The target is a fungal nuclear transport factor 2.

Target sequence: MEQVAQQFTDYYYTTFDADRSQLAALYRPQSMLTFEGAQTQGAQAIVEKLASLPFQKVQHKVDTRDAQPTGDGQALVVLVTGMLLVDDGQNPLKFSQSFTLLPENGSFYVFNDIFRLNYG

Starting minibinder sequence: SPLSRREAEEILERALRELRRRYRRDPEEYERERREVERHFRRALRSGRGSDILDAFRRIKSRLAARLLVEAYFARSSQ

Computed backbone of the complex, before any changes:
Amino acid sequence: MEQVAQQFTDYYYTTFDADRSQLAALYRPQSMLTFEGAQTQGAQAIVEKLASLPFQKVQHKVDTRDAQPTGDGQALVVLVTGMLLVDDGQNPLKFSQSFTLLPENGSFYVFNDIFRLNYG
Amino acid sequence: SPLSRREAEEILERALRELRRRYRRDPEEYERERREVERHFRRALRSGRGSDILDAFRRIKSRLAARLLVEAYFARSSQ
């Protein structure tokens, strides 16, 4: 499970930082994103939300990653903490993100995605 | 791209409306936090860059106010 979580988060953040419109393939009609408290459901709507985020440049840096089996043991919950550098900012923002990954056709898709910047 | 004046007013108005609701039983605390929010946010608006605005939210001591500003900032659509 740890190797799956590492491969997923490496792909997710590399793709997000390069071209987040390409993330649509990771989501399904039943997927939900909560981004800073705003809920969005469905692969198209989620990617539109991510594309609309006010970032010209963004870089994720993973500090910690935890993974546990969930559901019937074939699904995976992944918790990430890390740093986000937005545009030309000099001070990285701390973030936490949780993914629930469900198995599909020998791979995984994102069922739940929850993102928060950690202020304070 | 920098925030327009209208976008900035919408973010601030949205965040302050919710802050007032959360502090409706403590109007003195609301006013104290509103002044801090307006000071930091308007200072960052001189450049209007997203990184300066998000950095200004980090300087706000009230965790509730900062969270509401961040939520308001990301509730808008990028144009």

All structures and binding outcomes below are predictions drawn from computed models of the interface, not measurements.

## Mutant 1: Ser51Ala

Introducing Ser51Ala gives no appreciable shift in predicted binding. On binder helix 3, Ser51 only grazes target Val86, Asp87, Asp88 and Gly89, and alanine stays in light contact with Val86 and Gly89. Binder Arg63 gains a hydrogen bond to the backbone of target Tyr119, without evident benefit. The starting design remains the parent sequence, the best so far.

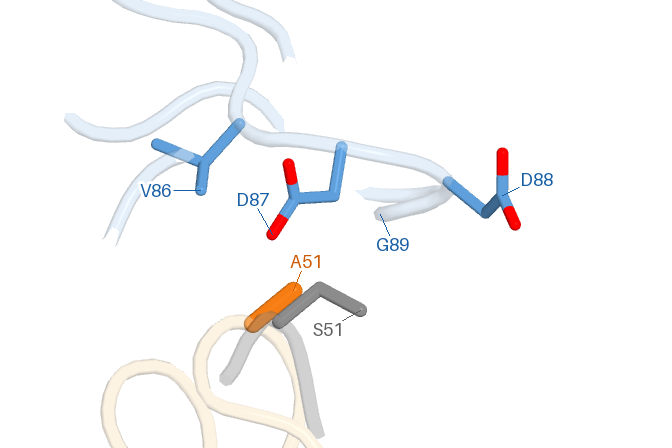
Ser51Ala near target Val86, Asp87, Asp88 and Gly89, with the old side chain gray, the new one orange and target residues blue. Dashes in these pictures mark polar contacts in a single prediction; the text follows the consensus of the predictions, so the two can differ.

## Mutant 2: Arg58His

Assessed against the target, Arg58His is predicted to bind less strongly than the parent sequence. Arg58, on helix 3, hydrogen-bonds to the backbone of target Asn91 and Pro92 and rests against target Tyr119. The shorter histidine may fit this site poorly, but the mutant cannot be placed reliably, so its contacts are unknown. Arginine is retained.

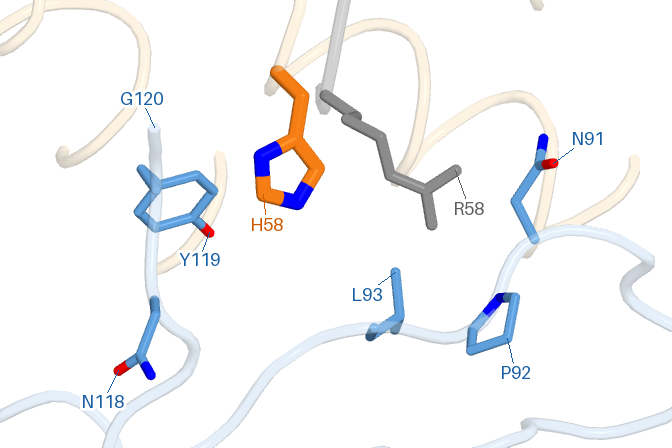
Arg58His with target residues including Asn91, Pro92 and Tyr119.

## Mutant 3: Leu54Ile

The binder carrying Leu54Ile falls far below the parent sequence in predicted binding. Leu54, on helix 3, sits against the hydrophobic target residues Val86 and Leu93, and its backbone hydrogen-bonds to target Tyr119. No dependable model of the mutant complex emerges. Isoleucine is equally large but branches nearer the backbone, which suggests that shape matters here. Leucine stays.

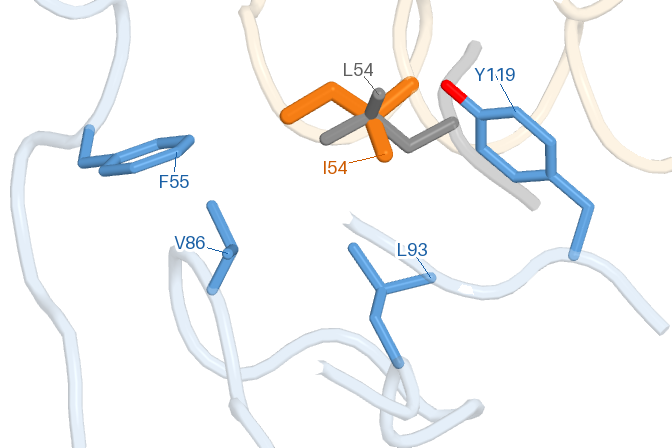
Leu54Ile with target Phe55, Val86, Leu93 and Tyr119.

## Mutant 4: Glu71Asn

The Glu71Asn mutant is expected to bind less tightly than the parent sequence. Glu71, on helix 4, forms a salt bridge with target Arg116, which a shorter, neutral asparagine cannot reproduce. That loss is a plausible cause, although the mutant's binding geometry is uncertain. Glutamate is kept.

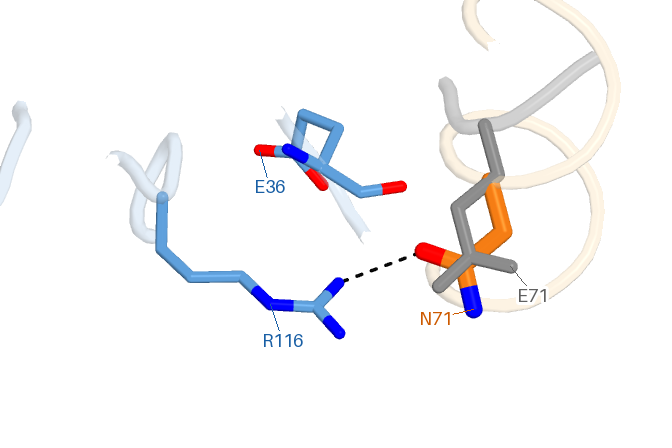
Glu71Asn with target Glu36 and Arg116.

## Mutant 5: Ser1Ala

The modelled complex bearing Ser1Ala is about as tight as that of the parent sequence. In the binder's N-terminal loop, both serine and alanine merely brush target Gln56, so the position appears to contribute little. The substitution is not carried forward.

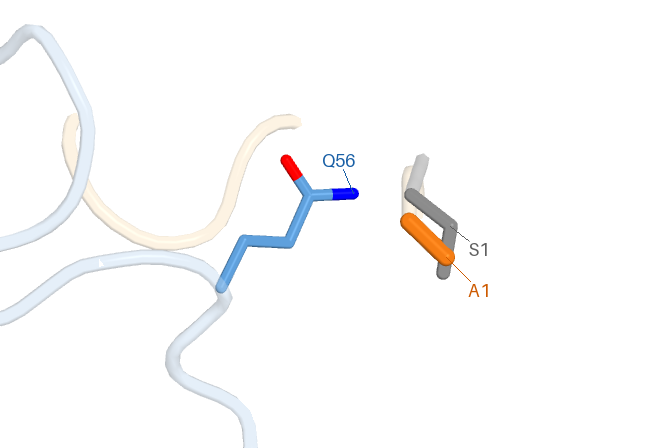
Ser1Ala beside target Gln56.

## Mutant 6: Gly50Ala

Introducing Gly50Ala improves predicted binding. Gly50, on helix 3, has no persistent target contact, whereas alanine lightly touches target Pro54, Val86 and Asp87. The added methyl group may fill a small gap, and alanine's greater helix propensity may steady this segment. This mutant becomes the parent sequence.

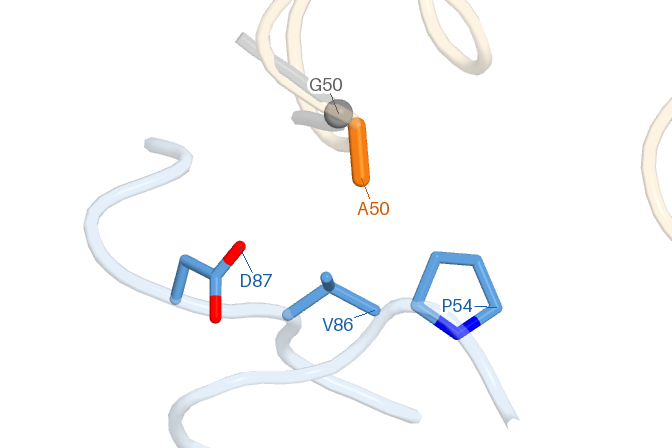
Gly50Ala with target Pro54, Val86 and Asp87.

## Mutant 7: Val70Ser

When Val70Ser is assessed, its computed binding is stronger than that of the parent sequence. Val70, on helix 4, lies against target Glu36 and Tyr119. Serine hydrogen-bonds to both while staying packed against the tyrosine, so a small hydroxyl seems to suit these polar groups better than a hydrocarbon does.

Other contacts with target Tyr119 rearrange: binder Leu54 trades its backbone hydrogen bond for packing, and binder Arg58 no longer rests on it. The parent sequence now carries Gly50Ala+Val70Ser.

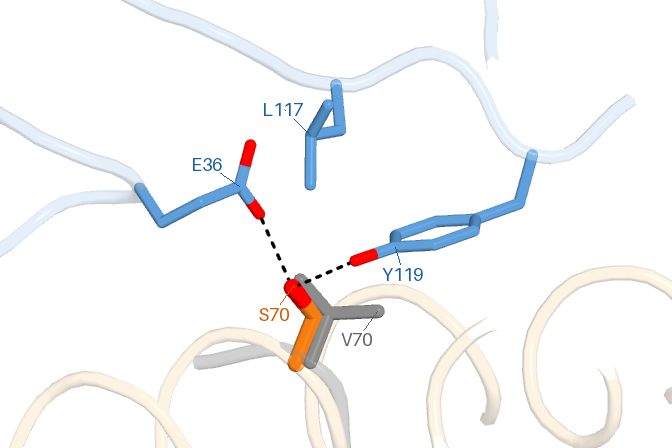
Val70Ser with target Glu36, Leu117 and Tyr119.

## Mutant 8: Arg58Ala

The binder carrying Arg58Ala roughly matches the parent sequence in predicted binding. Arg58 now leans on target Asn91, while alanine only skims target Leu93 and Tyr119. Binder Ala66 replaces Leu54 in packing against that tyrosine. Arginine thus seems dispensable in this background, and the earlier histidine result may reflect histidine's own fit or the different parent sequence. The substitution is not adopted.

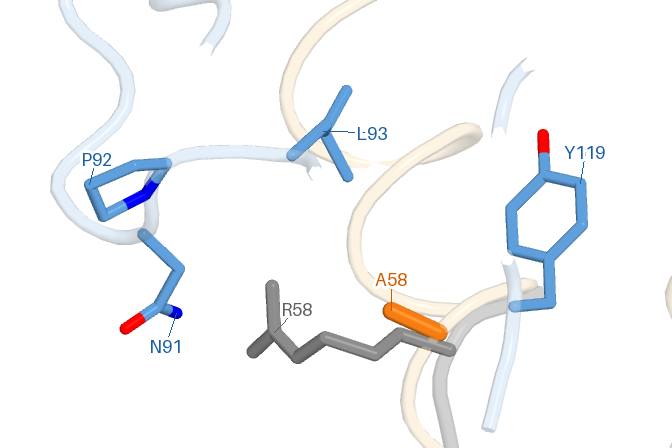
Arg58Ala with target Asn91, Pro92, Leu93 and Tyr119.

## Mutant 9: Phe74Tyr

The Phe74Tyr mutant is expected to bind far less tightly than the parent sequence. Phe74, on helix 4, nestles among target Phe35, Glu36, Leu53, Pro54, Phe55 and Leu117, and its backbone hydrogen-bonds to target Lys49. Tyrosine preserves these contacts except that with Phe55, and binder Leu54 loses its packing against target Tyr119. The large penalty may come from forcing a hydroxyl into a mostly hydrophobic pocket. Phenylalanine is retained.

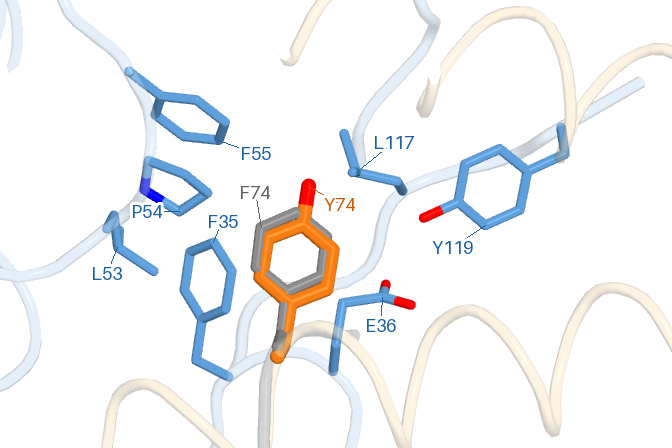
Phe74Tyr among target residues including Phe35, Leu53, Phe55 and Leu117.

## Mutant 10: Ala50Tyr

The complex bearing Ala50Tyr is predicted to be much looser than that of the parent sequence. Ala50 now sits against target Pro54, as does tyrosine, while binder Leu54 loses its packing against target Tyr119. These contacts do not explain so large a decline, though the ring may be too bulky for the site. Alanine stays.

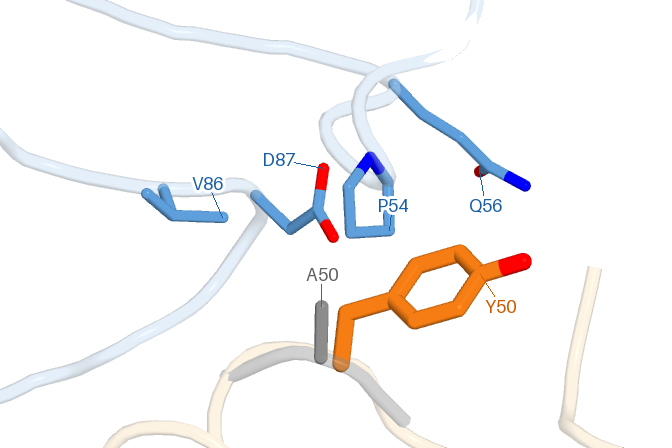
Ala50Tyr with target Pro54, Gln56, Val86 and Asp87.

## Mutant 11: Phe74Met

Introducing Phe74Met brings a decline in predicted binding. Methionine keeps the contacts with target Phe35, Glu36, Pro54, Phe55 and Lys49 but loses Leu53 and Leu117. Elsewhere, binder Ser51 gains a hydrogen bond to target Asp88, and binder Ala50 stops packing against target Pro54. A flexible chain probably fills the pocket less completely than the phenyl ring, which is kept.

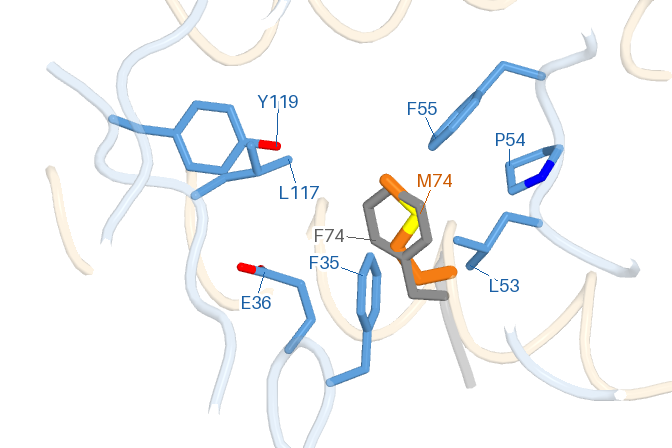
Phe74Met among target residues including Phe35, Leu53, Pro54 and Leu117.

## Mutant 12: Ala50Ile

Assessed for binding, Ala50Ile is predicted to be weaker than the parent sequence. Isoleucine extends alanine's contact with target Pro54 to Phe55, Val86 and Asp87. Target Asp88 also gains a salt bridge with binder Arg49 and a hydrogen bond with binder Ser51. These added contacts do not account for the decline, but together with the tyrosine result it suggests room for only a small side chain. Alanine is retained.

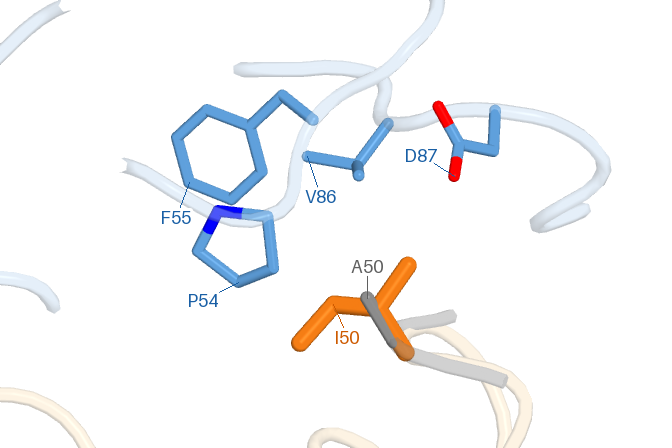
Ala50Ile with target Pro54, Phe55, Val86 and Asp87.

## Mutant 13: Glu71Arg

The binder carrying Glu71Arg underperforms the parent sequence in modelled binding. The salt bridge to target Arg116 disappears, and the new arginine instead lies against target Gly37 and hydrogen-bonds to its backbone. With both a neutral and a positive replacement faring worse, a negative charge facing Arg116 appears to matter. Glutamate stays.

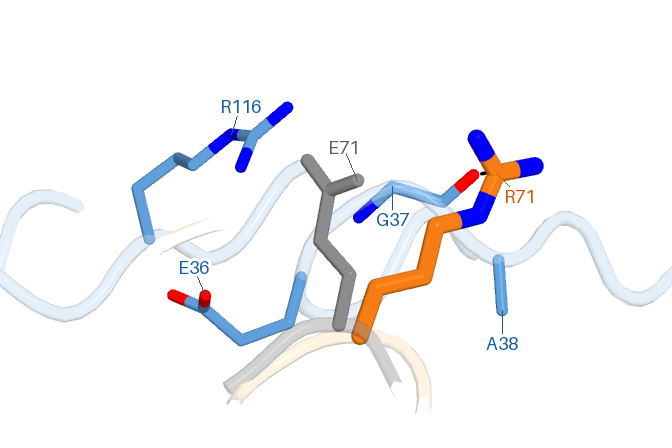
Glu71Arg with target Glu36, Gly37, Ala38 and Arg116.

## Mutant 14: Phe57Trp

By prediction, Phe57Trp should bind less tightly than the parent sequence. At this helix 3 position, either ring rests on target Tyr119, while binder Ala66 gains packing against that tyrosine and binder Leu54 loses it. The larger indole may disturb the local fit, although the contacts offer no clear explanation. The parent sequence is unchanged.

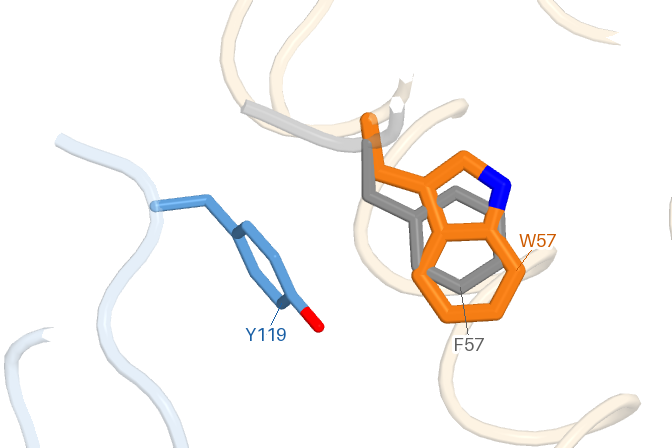
Phe57Trp beside target Tyr119.

## Mutant 15: Ser70Leu

The modelled complex bearing Ser70Leu is looser than that of the parent sequence. Leucine still contacts target Tyr119 but forfeits serine's hydrogen bonds to it and to target Glu36. Binder Leu54 and Arg58 revert to their starting contacts with Tyr119. As with valine, the lack of a hydroxyl is a likely cause, perhaps compounded by bulk. Serine is kept.

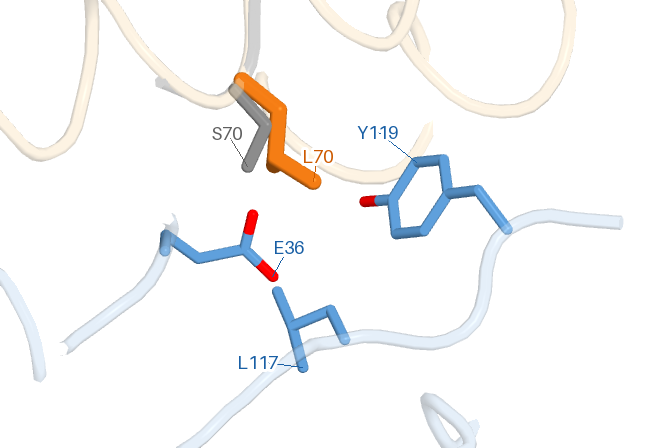
Ser70Leu with target Glu36, Leu117 and Tyr119.

## Mutant 16: Arg76Ile

Introducing Arg76Ile yields an improvement in predicted binding. Arg76, on helix 4, touches target Pro54 in the starting design but has no lasting target contact in the parent sequence, and isoleucine makes none either. Binder Ala66 takes over from Leu54 in packing against target Tyr119, but that exchange also occurs in mutants that do not improve, so the contacts leave the gain unexplained. Arg76Ile joins the parent sequence.

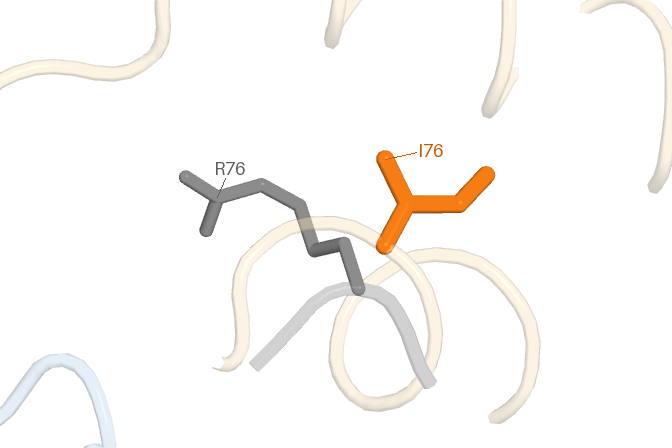
Arg76Ile, with no target residue near enough to be drawn.

## Mutant 17: Ala66Trp

When Ala66Trp is assessed, its computed binding is far weaker than that of the parent sequence. Ala66, on helix 4, lies directly against target Tyr119. The mutant has no reliable bound arrangement, which is consistent with tryptophan being too large for this close approach. Alanine is retained.

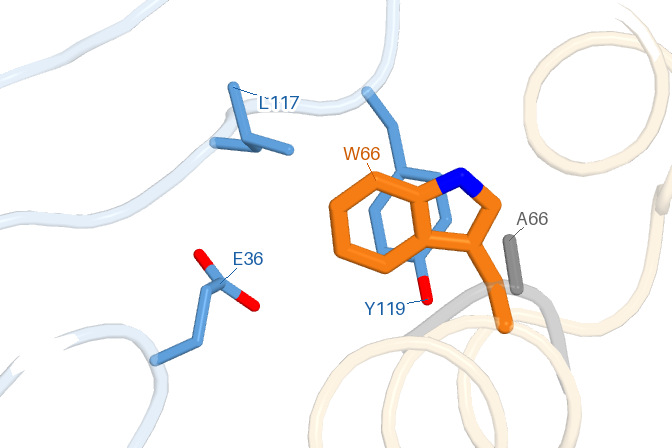
Ala66Trp with target Glu36, Leu117 and Tyr119.

## Mutant 18: Ser77Ala

The binder carrying Ser77Ala is about level with the parent sequence in predicted binding. Ser77, on helix 4, makes only glancing contact with target Ser52 and Pro54. Alanine settles against Pro54, and binder Gln79 gains a hydrogen bond to the backbone of target Phe55, but these contacts bring no evident advantage. The substitution is not adopted.

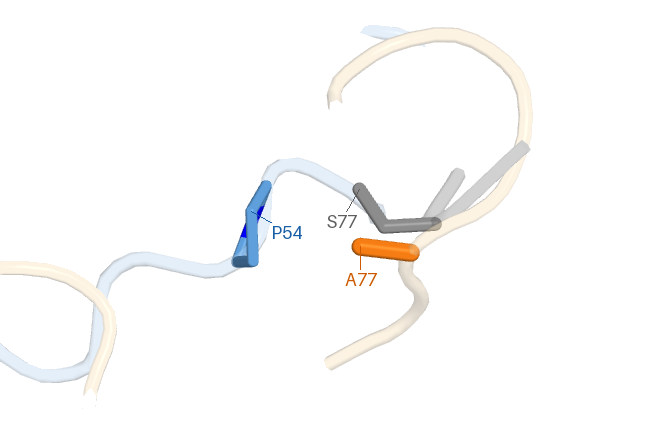
Ser77Ala beside target Pro54.

## Resulting design and target preferences

The best design carries Gly50Ala+Val70Ser+Arg76Ile. It is predicted to bind far more strongly than the starting design, and its interface is modelled with confidence.

Final sequence: SPLSRREAEEILERALRELRRRYRRDPEEYERERREVERHFRRALRSGRASDILDAFRRIKSRLAARLLSEAYFAISSQ

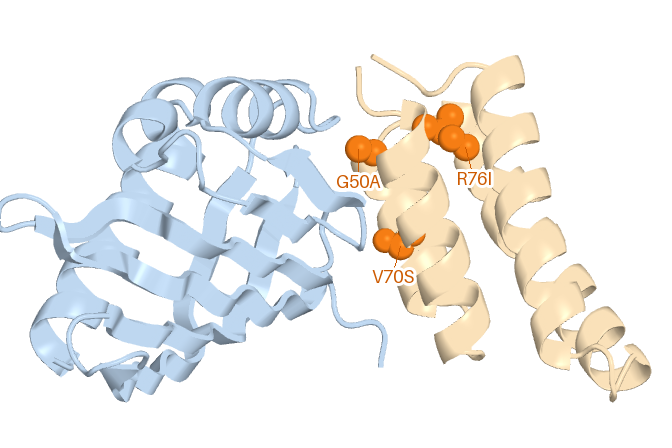
The whole final complex, with the target pale blue, the binder pale orange and the side chains of Gly50Ala+Val70Ser+Arg76Ile as orange spheres.

The predictions favor a binder anchored by closely fitting hydrophobic side chains: Phe74 in the pocket lined by target Phe35, Leu53, Pro54, Phe55 and Leu117, and Leu54 against target Val86 and Leu93. Around target Tyr119, they favor phenylalanine at binder position 57, a small residue at 66, and a serine at 70 that hydrogen-bonds to both the tyrosine and target Glu36. Binder position 71 does best with a negative charge facing target Arg116, and position 50 with alanine. Isoleucine is preferred to arginine at 76 for reasons that remain unclear, while alanine at 1, 51, 58 or 77 makes little difference.

On the binder, the predictions argue against bulk at 50 and 66, tryptophan at 57, histidine at 58, hydrophobic residues at 70, loss of the charge at 71 and methionine at 74. Even the conservative Leu54Ile and Phe74Tyr carry large predicted penalties, so chemical similarity is a poor guide at these anchors.